# Editing a minibinder against a Streptomyces tRNA adenosine deaminase

Target, tRNA adenosine deaminase from an unclassified Streptomyces: MYFAALLARTEDGWQASDTELDNVETLADLADLAREAAVDDDTVLALIEQEDAWFGVVRVDGEDDPRVFVSDGIAAGRSSYGAMLVDELIGRDDSDTEDLDSLNLDGTEDGEPEPAEDEDAAPGSEPLVPRGPVGDPGILSDLGVTHRELLALDGDALSTLADALGCTDVLEAVR

Starting binder: SRSEKQAKYFIRIFGDNPKLLVYIIKQLKKQAEQGSEESKKKLKYYVKYYKAFKKLLEQRKKKQQ

A model of the two together, with the target as the first chain:
Amino acid sequence: MYFAALLARTEDGWQASDTELDNVETLADLADLAREAAVDDDTVLALIEQEDAWFGVVRVDGEDDPRVFVSDGIAAGRSSYGAMLVDELIGRDDSDTEDLDSLNLDGTEDGEPEPAEDEDAAPGSEPLVPRGPVGDPGILSDLGVTHRELLALDGDALSTLADALGCTDVLEAVR
Amino acid sequence: SRSEKQAKYFIRIFGDNPKLLVYIIKQLKKQAEQGSEESKKKLKYYVKYYKAFKKLLEQRKKKQQ
């Protein structure tokens, strides 16, 4: 189950939109809905959260291309809404998208010694894969949420963001 | 081995969308260059297994031809 809301910036803070977001199929559709919700062509944020999995921010400033941040591209890619965002971010990358040899990994190679652990006796344990954030972690920096803060958010992330942005009451009203 | 087990897990996650793995690695590398110690740790984890993943993915493509 996911939650999604549009918040439009105003002179007095933020205003929640009643726009239905369940039928959005593309980032372009979401951006169009955000622009319809905008006040004086000011900023609109789409805040999305999949319970216990990931959160996302889509930012629309007037007619500019939407900006996107997703906290975990692996988890998001498992849902239709998250996959829409992840696919858009991948499509914007003008690097060779099929060429894994394009990665420059100098100095990041795995010359590090492995821990002194039992190599063959890790039965039944799933390998732990770290979160893979994607997009622009500076998406809210001019609004007071630094890239470090955004990358560090964990559970209950939208509540933390709403507090930082000053829109807690507005966001809670549309839940 | 652990490396082979992890590479097969990467195939399960990224096998149908290898662009996502590439994109995550690029993002982590950028973040590590900006001084994020957490991203450096994550990057080392992904780098450790991507070579084996690439080899398994190429083998998978050849069998599908």

All structures, and every gain or loss in binding, were computed rather than measured.

1. The binder edits S3R, K19Q and Q31Y raised predicted affinity, and this mutant became the running best. Gln31, on the second helix, had packed against target Leu151. Tyr31 also reached target Pro133 and Pro137 and hydrogen-bonded to the Gly135 backbone. Arg3 found no steady partner, and Gln19 only grazed target Ile90, so the aromatic ring against the prolines was the likeliest contributor.

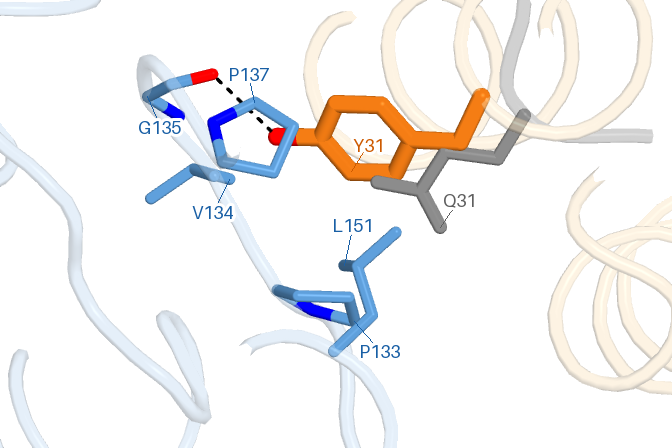
Q31Y beside target Pro133, Pro137 and Leu151, with the old side chain gray, the new one orange and target residues blue. These views use one predicted model apiece and draw its polar contacts as dashes; the description keeps to bonds found in a majority of the models.

2. With E38L and Y46R, the mutant ranked far lower and could not be placed reliably on the target. Glu38 had been marginal, but Tyr46, on the third helix, had lain against target Val129 and Pro130 and hydrogen-bonded to the latter's backbone. A flexible, charged arginine probably suited that nonpolar surface poorly.

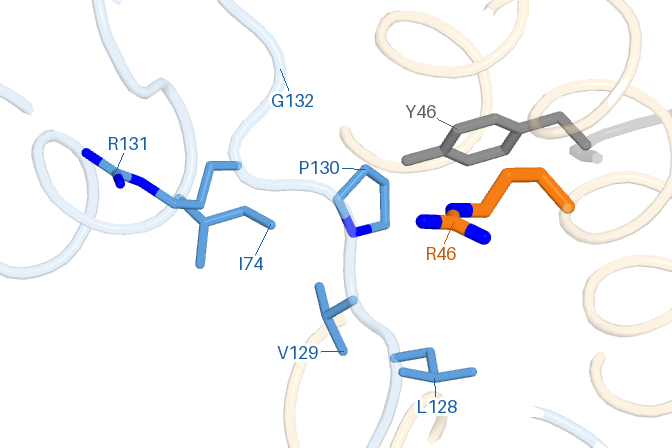
Y46R near target Val129, Pro130 and Arg131.

3. L43V and Y45I left predicted affinity about the same, so the running best stood. Val43 lost leucine's contact with target Thr108. Ile45 kept target Pro130 but gave up Val129 and the hydrogen bond to the Leu128 backbone, suggesting that these contacts were dispensable.

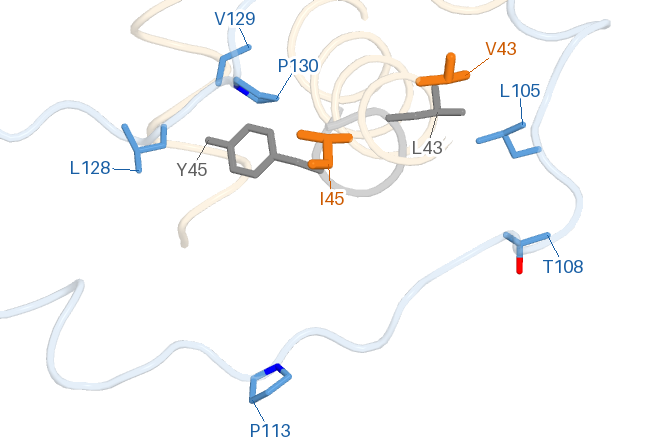
Y45I and L43V with target Thr108, Leu128, Val129 and Pro130.

4. Y23N with I24L was predicted to destabilize the complex severely, leaving no trustworthy pose. Tyr23 had packed against target Leu89, Ile90, Asp93 and Val134, and Ile24 against Ile74 and Gly132. Small, polar asparagine may have left this largely hydrophobic patch uncovered, though the reshaped side chain at 24 could also have mattered.

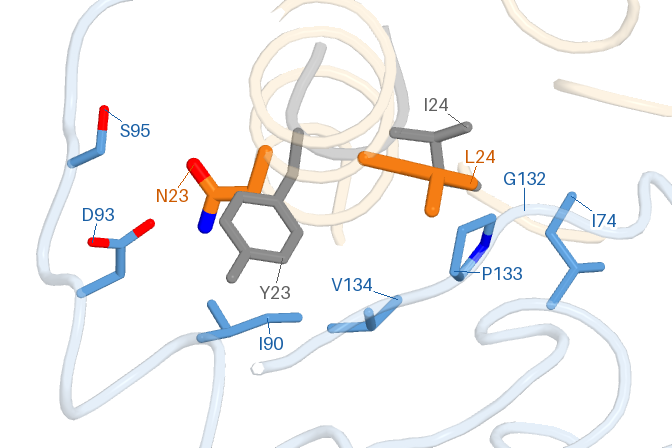
Y23N and I24L among target Ile74, Ile90, Asp93 and Val134.

5. The mutant carrying K41N, L43V and L57A ranked far lower, and its position on the target was uncertain. Only Leu43 had a steady contact, with target Thr108, and valine there had been tolerated in mutant 3. The contacts did not explain the drop.

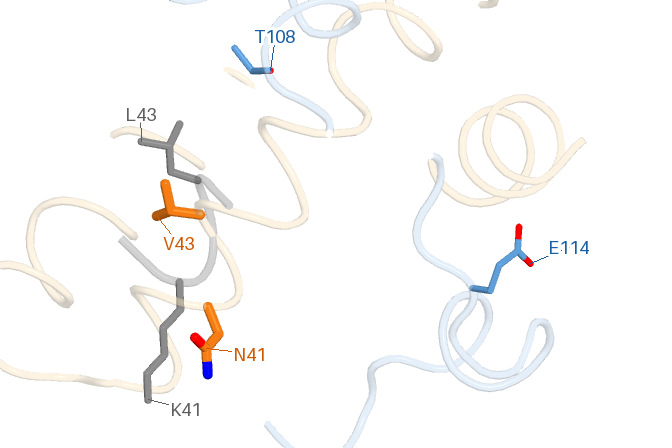
L43V and K41N with target Thr108 and Glu114.

6. After R12F, L20I and K29R, predicted affinity fell and no dependable pose emerged. Phenylalanine could not replace Arg12's salt bridge to target Glu126. The other edits were conservative, but altered residues that had packed against target Ile90 (Leu20) and hydrogen-bonded to the Asn104 backbone (Lys29), so any of them might have contributed.

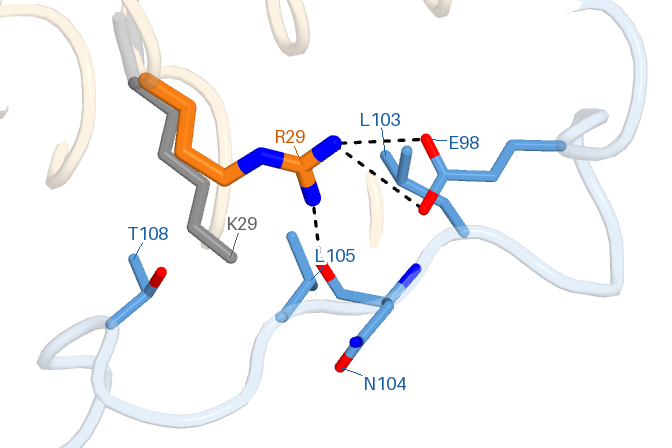
K29R near target Leu103, Asn104 and Leu105.

7. K42H plus Y45A ranked lower. His42 still touched target Pro130 and Arg131 but lacked lysine's hydrogen bond to the Arg131 backbone. Ala45 retained only target Pro130, as isoleucine had without penalty. The cost may therefore have come from position 42, or from alanine's much smaller surface.

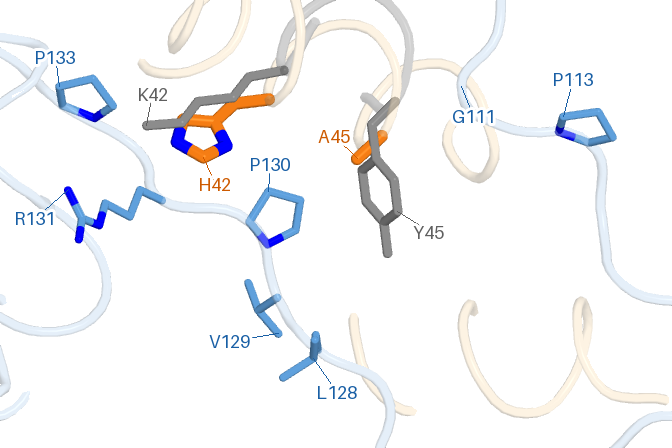
Y45A and K42H along target Leu128 to Arg131.

8. Combining Y31D, K41Y and F53H sent predicted affinity sharply down, with no reliable pose. Neither Lys41 nor Phe53 had steadily touched the target. Replacing Tyr31 put a short, charged group where a ring had covered target Pro133, Pro137 and Leu151, a plausible cause of the loss.

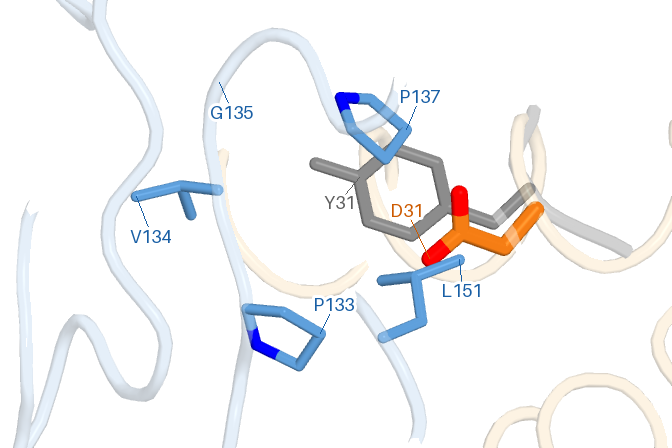
Y31D, overlaid on the earlier design's pose, with target Pro133, Pro137 and Leu151.

9. L28F and K44R were predicted to destabilize the complex. Phe28 added target Gly132 to leucine's contact with Pro133, and Arg44 formed a new salt bridge with target Glu112. However, binder Tyr31 lost target Pro133, and binder Gln27 lost Val134. The bulkier ring may have disturbed its neighbors' packing enough to outweigh the gains.

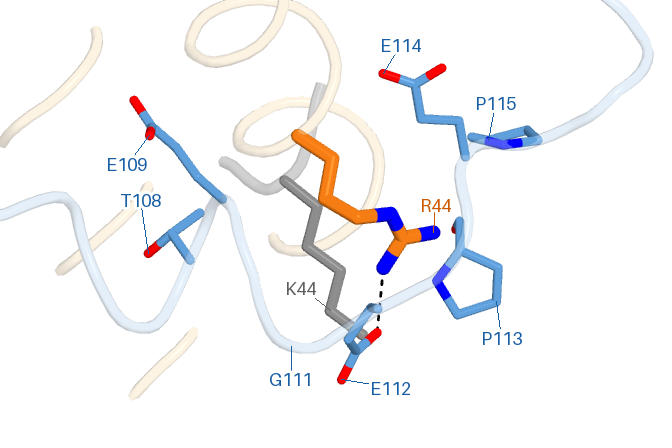
K44R beside target Glu109, Glu112 and Glu114.

10. I13S with Y50W lowered predicted affinity. Ile13, on the first helix, had packed against target Ile74 and Val129, which serine hardly reached. Trp50 kept target Leu100 but lost tyrosine's hydrogen bond to that backbone and its contact with Leu103. Both edits seemed to reduce hydrophobic packing, despite tryptophan's size.

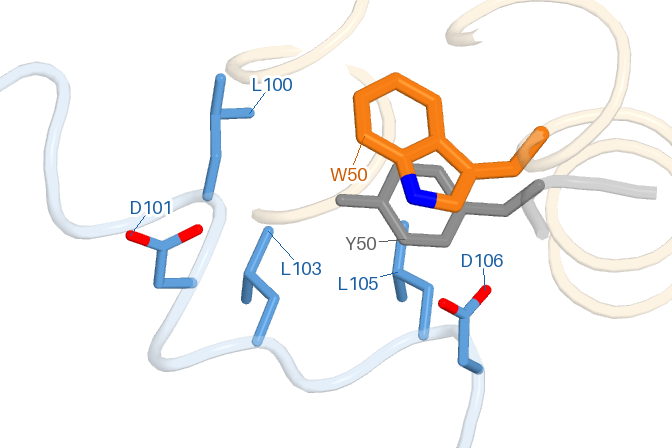
Y50W with target Leu100, Leu103 and Leu105.

11. Q19S, I25V, Q27D and K48M together ranked below the running best. Ser19 remained peripheral, and Val25 still met target Leu103. Asp27 kept the hydrogen bond to the target's Gly135 backbone but lost Val134, while Met48 lost Pro113. Adding an acid and removing a lysine may also have been unfavorable against so acidic a target.

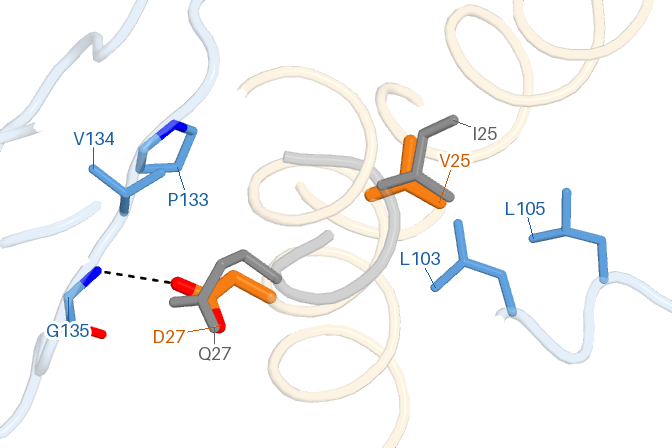
Q27D and I25V with target Leu103, Val134 and Gly135.

12. With I25V, K26I and G35Y, predicted affinity fell steeply and the pose became unreliable. Ile25 and Lys26 had both packed against target Leu103, and isoleucine could not reproduce Lys26's hydrogen bond to target Ser95. Gly35, in a binder loop, had hydrogen-bonded through its backbone to target Arg148. Tyrosine may have strained that turn.

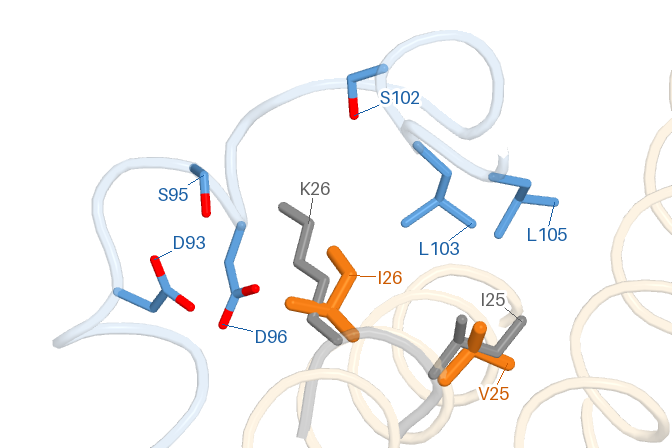
K26I and I25V, overlaid on the earlier design's pose, near target Asp93, Ser95 and Leu103.

13. Q27N and Y45F ranked higher, and both were carried into the running best. Asn27 preserved glutamine's packing against target Val134 and its hydrogen bond to the Gly135 backbone. Phe45 kept target Val129 and Pro130 without the hydrogen bond to Leu128, again suggesting that the hydroxyl was unnecessary. No new contact accounted for the gain.

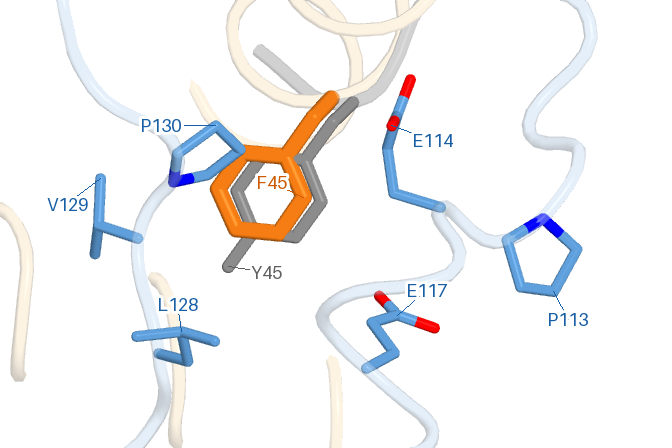
Y45F beside target Leu128, Val129 and Pro130.

14. Q6H, K26P and K42Q were predicted to destabilize the complex greatly, and no credible pose was found. Gln6 had rested against target Pro127, and Lys42 had hydrogen-bonded to the Arg131 backbone. Lys26 had formed a salt bridge with target Asp99 in the running best. Proline removed that charge and probably disrupted the second helix.

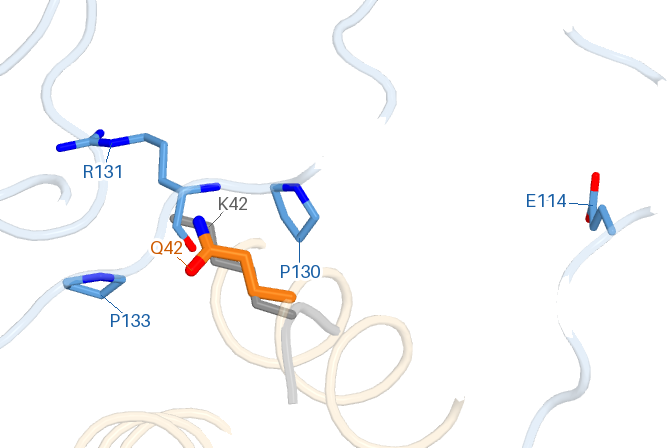
K42Q near target Pro130 and Arg131.

15. Predicted affinity rose with R3T, Q6M and K48R, making this mutant the running best. Thr3, like arginine, had no steady partner. Met6 extended glutamine's contact with target Pro127 to Val129, and Arg48 packed against target Pro113, which lysine had only brushed. Either long side chain may have helped by covering more nonpolar surface.

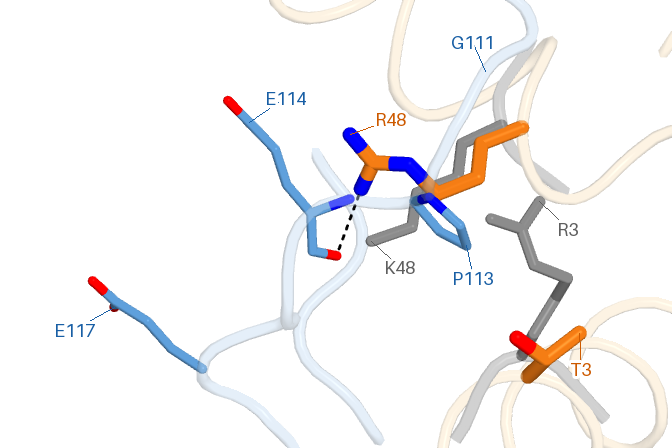
K48R and R3T with target Pro113, Glu114 and Glu117.

16. V22I, Y23L, Y50F and L57Y were predicted to stabilize the complex, and all were kept. Ile22 stayed against target Leu100, now joined by Tyr57, where leucine had made no steady contact. Phe50 spread from target Leu100 to Leu103 and Leu105. Leu23 retained tyrosine's partners, target Leu89, Ile90, Asp93 and Val134, suggesting that nonpolar bulk mattered there more than a ring. Fuller coverage of the target's leucines was a likely benefit, though no edit was tested alone.

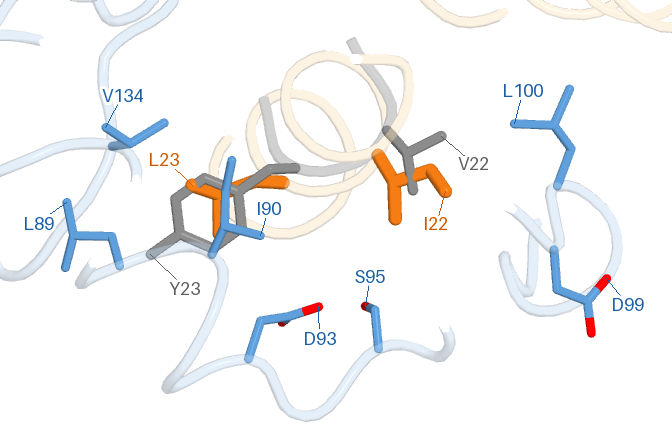
Y23L and V22I with target Leu89, Ile90, Leu100 and Val134.

Mutant 16, which built on mutants 1, 13 and 15, was the overall best. It ranked far higher than the starting binder and had a confidently predicted interface.

Final binder: SRTEKMAKYFIRIFGDNPQLLILIIKNLKKYAEQGSEESKKKLKFYVRYFKAFKKLYEQRKKKQQ

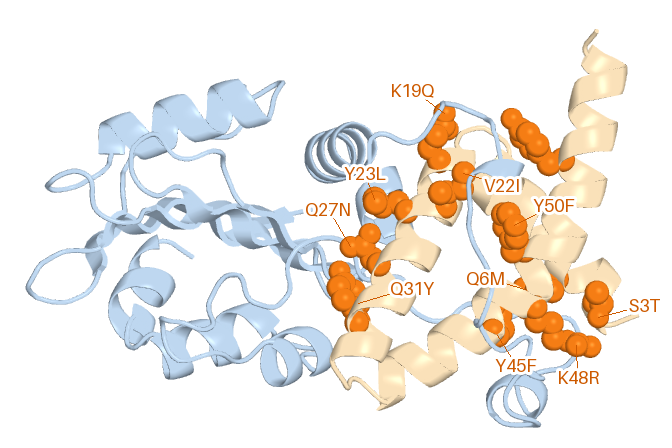
The final complex, with the target pale blue, the binder pale orange and side chains that differ from the start as orange spheres.

The predictions favored nonpolar coverage of the target's exposed hydrophobic residues, although edits always came in groups, so each preference is an inference. Target Leu100, Leu103 and Leu105 suited a cluster of binder Ile22, Ile25, Phe50 and Tyr57. Target Leu89, Ile90 and Val134 suited leucine or tyrosine at binder position 23, and target Ile74 suited Ile13 and Ile24. The target's proline-rich stretch from Pro127 to Pro137 favored Met6 and aromatic rings at binder positions 31, 45 and 46, though isoleucine was tolerated at 45.

Around this core, the predictions favored keeping binder Asn27, Lys29 and Lys42 for hydrogen bonds to the target backbone, and Arg12 and Lys26 for salt bridges to target Glu126 and Asp93. They argued against small polar or charged replacements at 13, 23, 31 and 46, an acid at 27, extra bulk at 28 or 50, proline within a helix, and loss of the loop glycine at 35.